A minibinder for ribosomal protein bL17c

How can a small protein cover a surface that is both oily and charged? That was the problem posed by a largely helical site on large ribosomal subunit protein bL17c, where methionine, leucine, alanine and phenylalanine lay among arginines, a lysine and other polar residues. Nonpolar groups generally gain from leaving water, while charged groups pay for it unless they find a partner. All structures and binding outcomes here were computed, not measured.

The target sequence was: MRHRLSGRKLGRPTAQRMLMLRGMVTDLLRHESIRTTEAKAREVRPLAEKIITRGKHGTLHQRRQAAAFLTDDDVLRKVFDELAERYENRPGGYTRLTKLGPRKGDAAPMAVIELMP

The starting binder, 69 residues long, was: DVDDLPPDDPRYQEMLRFLTAFLRQAFRDMEDDAEFEEWVSDFGPFFNARVLAHVRAIWAEVQAEKAAQ

In silico complex, binder last:
């Protein structure tokens, strides 16, 4: 991925952006840690936390909402069975973003986003 | 990285078909416009206007299919 989006290039095509965000949120919840650009990590973070919050509520309605975003039924089950219990007594802040500095090539600022233990 | 695929690339078009099929299946379980609009309220701000228009078109198609049954 080249560089910055602010005022310098057009937004991503419709399907590509939706697939990217859904896939990255699903991967974060599955593996509990992903390495990506800082910009992408900042987009993923609020989405992942919304999904975890729906798991904590645990109703069928909340499950349908999460299922329309996540790409993997096993991850959906993990959110509602495992992560909901893990964060039961935490009011928020289920993820941590750690900056890694620029990568080689295009010097894009990189980060790790991970679930809290 | 798929972020660089142009809109007329066959691989991009195939991804668009998979995304549409996935969302159609997921939206069939939603009971009414209020449930759909709740989903759009929570997840829509993370998408651009073209994505949202496509999402709304999918919902309309699902509703038309359900009404025809």
């Amino acid at each position: 991925m080249r560089h910055r989006l602010s005022g310098r290039k057009l937004g991503r095509p419709t399907a590509q952006r939706m697939l990217m965000l859904r896939g990255m949120v699903t991967d974060l919840l599955r593996h509990e840690s992903i390495r990506t650009t800082e910009a992408k990590a900042r987009e993923v973070r609020p989405l992942a936390e919304k999904i975890i919050t729906r798991g904590k509520h645990g109703t069928l309605h909340q499950r349908r909402q999460a299922a329309a975003f996540l790409t993997d039924d096993d991850v959906l089950r993990k959110v509602f069975d495992e992560l909901a219990e893990r964060y039961e007594n935490r009011p928020g802040g289920y993820t941590r973003l750690t900056k890694l500095g620029p990568r080689k090539g295009d010097a894009a600022p990189m980060a790790v986003i991970e679930l809290m233990p | 990285d798929v972020d660089d695929l142009p809109p007329d690339d066959p691989r991009y078009q195939e991804m668009l078909r998979f995304l549409t099929a996935f969302l159609r299946q997921a939206f069939r379980d939603m009971e009414d416009d209020a449930e759909f609009e709740e989903w759009v309220s929570d997840f829509g701000p993370f998408f651009n206007a073209r994505v949202l228009a496509h999402v709304r078109a999918i919902w309309a198609e699902v509703q038309a299919e359900k009404a025809a049954q």

In the starting model, the binder's first helix lay against the target's M18, L19, R22 and A68. Its second helix brought acidic side chains to the target's R54 and R64, and aromatic ones to the target's L47, A68 and F69. Each mutant was made from the best design so far and compared with it.

1. D4F, in the binder's N-terminal loop, left the modelled interaction about as strong as before. The aspartate had no lasting partner on the target, and the mutant could not be placed reliably, so the ring's contacts remained uncertain. The starting design was kept.

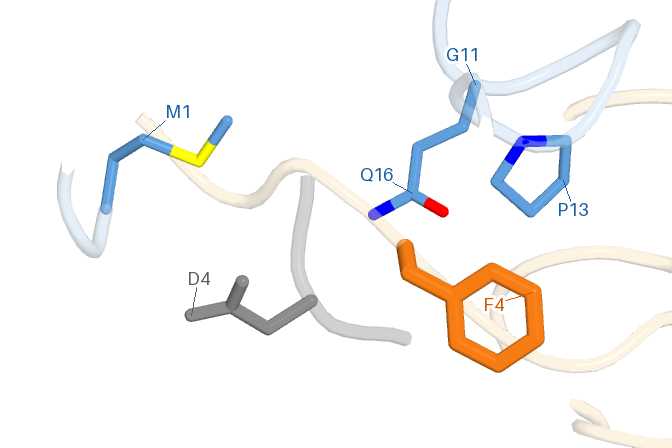
D4F is overlaid on the earlier pose near target M1, G11, P13 and Q16, with the old side chain gray, the new one orange and target residues blue. Each close-up shows one of several predicted models, with close polar atoms joined by dashes; some don't hold up in repeat predictions, and the text doesn't count them.

2. F18Q in helix 1 and M30L in the following loop together made the modelled interaction much stronger. Position 18 went from no regular contact to grazing the target's L19. Where methionine had only brushed the target's R64, Q65 and A68, leucine settled against A68. The binder also moved: its D3 reached the target's T14 and A15, while its Y12 and M15 lost contacts. Neither mutation could be credited alone, and both were carried forward.

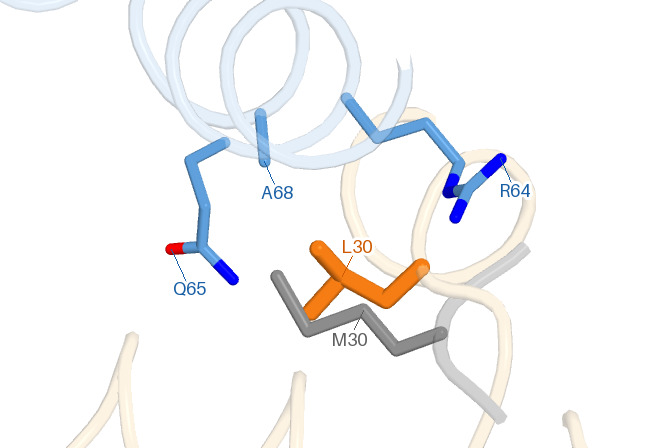
M30L is shown with target R64, Q65 and A68.

3. D3L, in the N-terminal loop, was predicted to be very harmful. Aspartate had touched the target's T14 and A15 and hydrogen-bonded to the A15 backbone. Leucine lay against the target's Q16 instead, in a shifted pose. Its side chain cannot hydrogen-bond, so the loop may have lost an anchor.

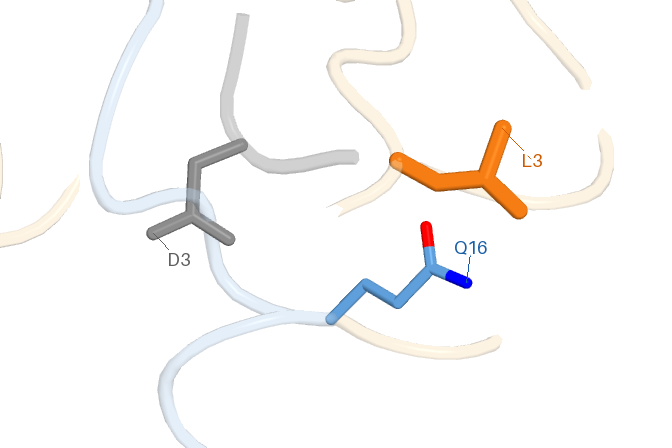
D3L appears beside target Q16, with the old binder overlaid on the new pose.

4. E35T and F43I, both in helix 2, were expected to hurt badly. Threonine still touched the target's H61 and kept a backbone hydrogen bond to Q65, but lost glutamate's hydrogen bond to H61 and salt bridge with R64. Isoleucine retained phenylalanine's contact with the target's F69 but not with M18. This mutant alone could not divide the blame.

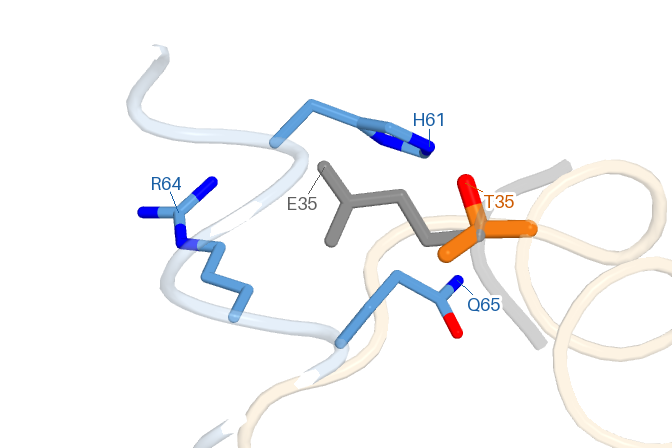
E35T is shown with target H61, R64 and Q65.

5. E35N, in helix 2, made the modelled interaction weaker. The hydrogen bonds to the target's H61 and Q65 survived, but the salt bridge with R64 and the close fit against H61 did not. A shorter, neutral amide apparently did only part of glutamate's job.

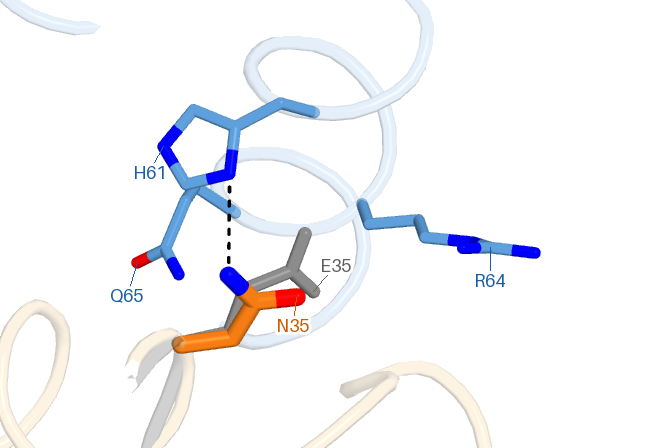
E35N is shown with target H61, R64 and Q65.

6. W39F, in helix 2, was predicted to do considerable harm. Tryptophan had spanned the target's M18 and A68 and hydrogen-bonded to the A68 backbone. Phenylalanine, smaller and lacking the indole NH, merely rested on A68. An aromatic ring alone seemed insufficient here.

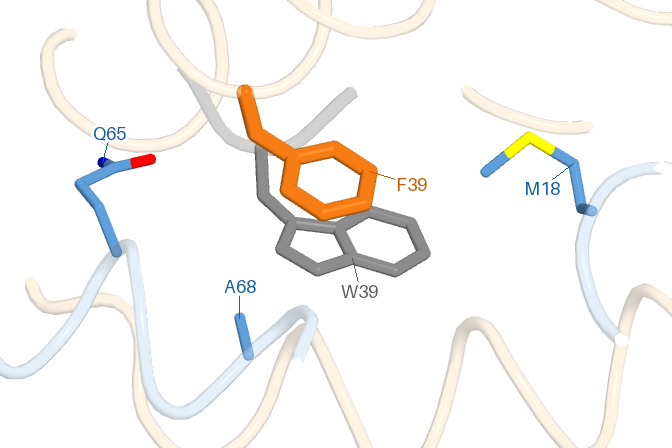
W39F appears among target M18, Q65 and A68.

7. D1H, at the binder's N-terminus, was predicted to be harmless, though without benefit. Both side chains leaned on the target's T14, suggesting that this contact needed no negative charge. The mutation was not kept.

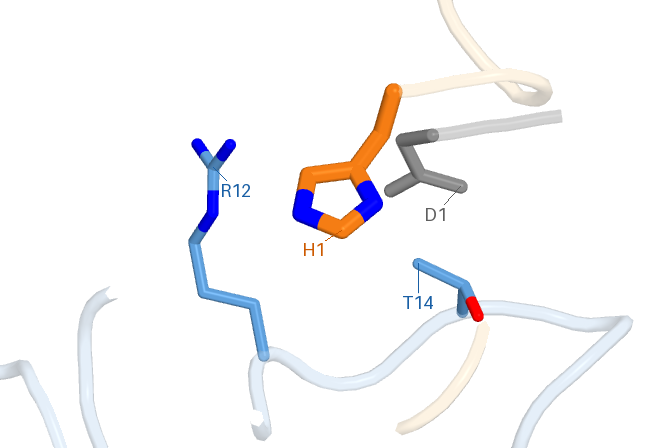
D1H is shown near target R12 and T14.

8. D3P, in the N-terminal loop, greatly weakened the modelled interaction. Aspartate's contacts with the target's T14 and A15 gave way to a hydrogen bond from the binder's backbone to the target's Q16. The binder shifted, and even new salt bridges from its D1 to the target's K40 and R103 did not compensate. As with leucine, losing the bond to the target's A15 was a plausible cause.

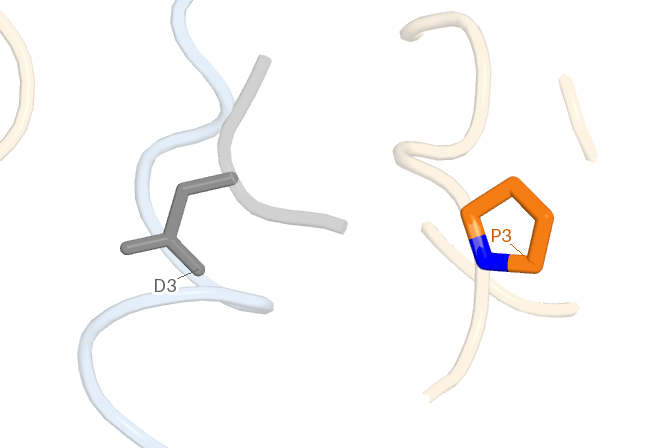
D3P is shown with the old binder overlaid on the new pose and no target residue near enough to draw.

9. E35T, by itself in helix 2, was expected to hurt severely. The salt bridge with the target's R64 and the hydrogen bond to H61 again disappeared, and the binder moved, releasing its D3 from the target's T14 and A15. Threonine thus sufficed for a large predicted loss, although the effect of F43I alone remained unknown.

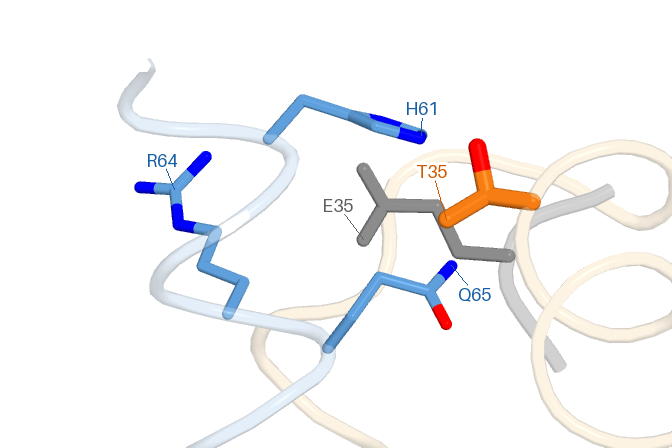
E35T appears beside target H61, R64 and Q65.

10. W39M and P45V, both in helix 2, made the modelled interaction far weaker. Tryptophan had engaged the target's M18 and A68, whereas proline had only skimmed the target's P13. The mutant's placement was too uncertain to reveal new contacts. Given W39F, losing the indole was a reasonable suspect, but P45V could also have contributed.

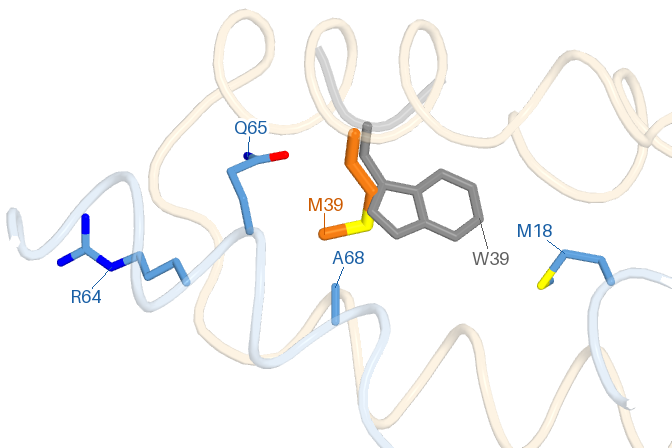
W39M is shown with target M18, R64, Q65 and A68.

11. F43D, in helix 2, was predicted to be highly harmful. The ring had nestled against the target's M18 and F69, and aspartate traded those contacts for a salt bridge with the target's R22. That ion pair probably could not repay the cost of putting a charge in a nonpolar patch.

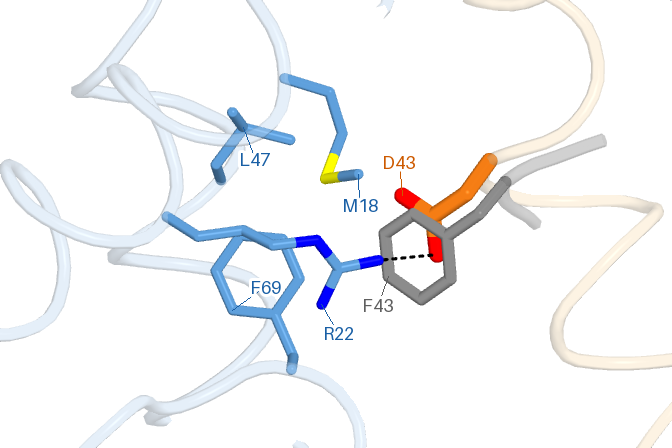
F43D appears among target M18, R22, L47 and F69.

12. A26I, in helix 1, was expected to hurt a great deal. Both residues touched the target's A68, but with isoleucine the pose changed, and the binder's D3 lost its hydrogen bond to the target's A15. The branched side chain may have been too bulky for such a close approach.

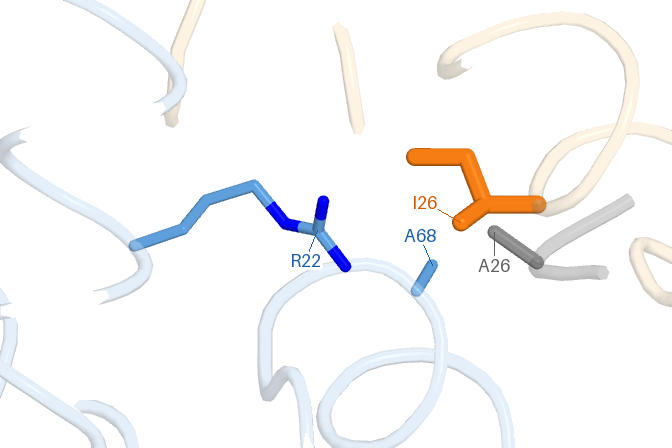
A26I is shown with target R22 and A68.

13. A26R and D29G, both in helix 1, sharply weakened the modelled interaction. Arginine kept alanine's contact with the target's A68 and paired with D73, but also approached the like-charged R22. Aspartate had lightly touched the target's R64 and A67, while glycine grazed only R64. Bulk, repulsion or glycine's tendency to loosen helices could each have mattered.

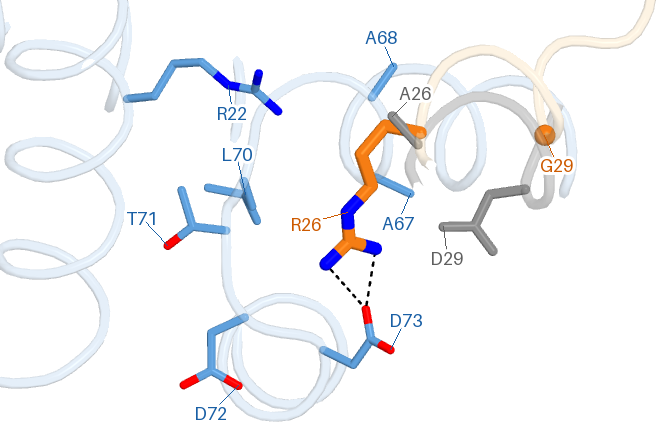
A26R and D29G are shown with target residues including R22, A67, A68 and D73.

14. E31Q, in the loop after helix 1, was expected neither to help nor to hurt. Glutamine stayed against the target's R64 but gave up the salt bridge, which therefore seemed dispensable, unlike the one from the binder's E35 to the same arginine. The best design so far still carried only F18Q and M30L.

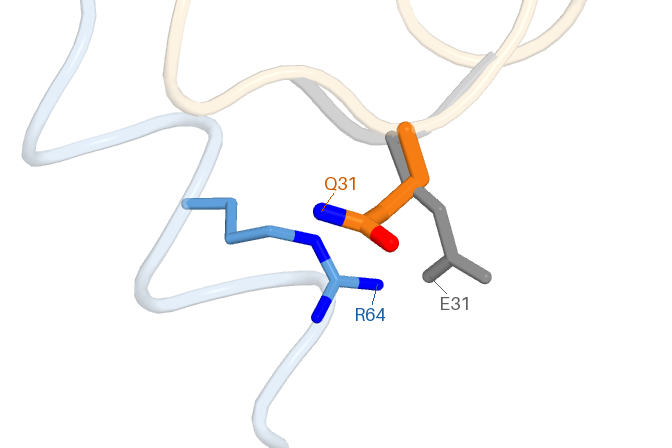
E31Q appears beside target R64.

15. F43L, in helix 2, was predicted to be helpful. Leucine preserved the contact with the target's F69, although neither it nor the binder's W39 now reached the target's M18. Those losses did not explain the gain; perhaps a smaller nonpolar residue fitted more comfortably. F43L was carried forward.

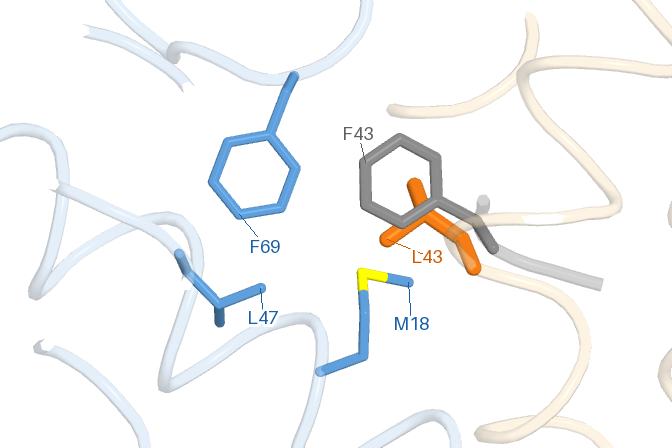
F43L is shown with target M18, L47 and F69.

16. D29V, at the end of helix 1, made the modelled interaction stronger. Aspartate had rested on the target's A67, and valine covered both A67 and A68. Those methyl side chains probably suited a hydrocarbon neighbour better than a carboxylate. This mutation was also kept.

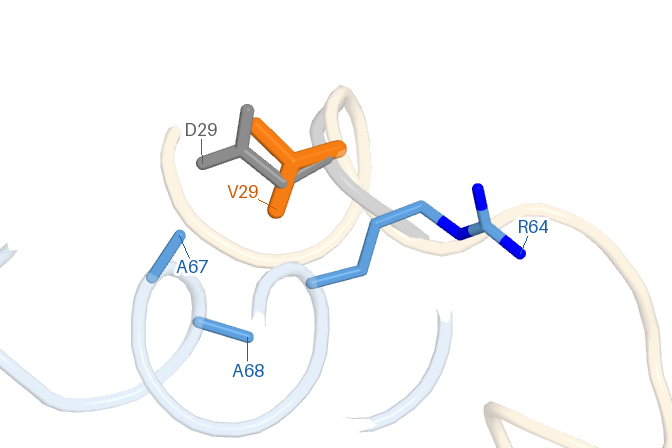
D29V appears with target R64, A67 and A68.

The best design overall combined F18Q, D29V, M30L and F43L. Its interface was modelled with confidence, and its predicted interaction was far stronger than that of the starting binder.

Its sequence was: DVDDLPPDDPRYQEMLRQLTAFLRQAFRVLEDDAEFEEWVSDLGPFFNARVLAHVRAIWAEVQAEKAAQ

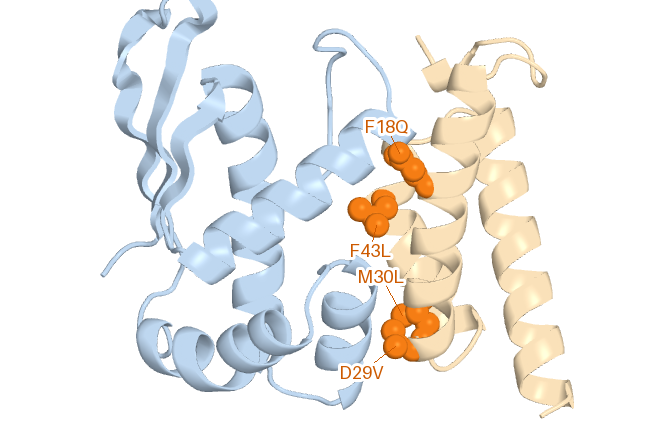
The whole final complex is shown with the target pale blue, the binder pale orange and the side chains that differ from the start as orange spheres.

So what did this target want from a binder? The predictions favored a closely fitted nonpolar centre: a small alanine at binder position 26, valine at 29 and tryptophan at 39 around the target's A68, with leucine at 43 against the target's F69. Leucine at 30 joined that cluster, though it was assessed only together with glutamine at 18. The binder's F22, F46 and F47 covered the target's M18 but were never varied.

Around that centre, the predictions favored specific polar partners: aspartate at binder position 3 for the target's A15 backbone, and glutamate at 35 for the target's H61 and R64. The binder's E38 and D42, also never varied, formed salt bridges with the target's R54, while binder positions 1, 4 and 31 tolerated the one substitution each received. The models argued against added bulk at 26, a negative charge at 43, smaller replacements for the indole at 39, nonpolar residues at 3 and shorter, neutral side chains at 35.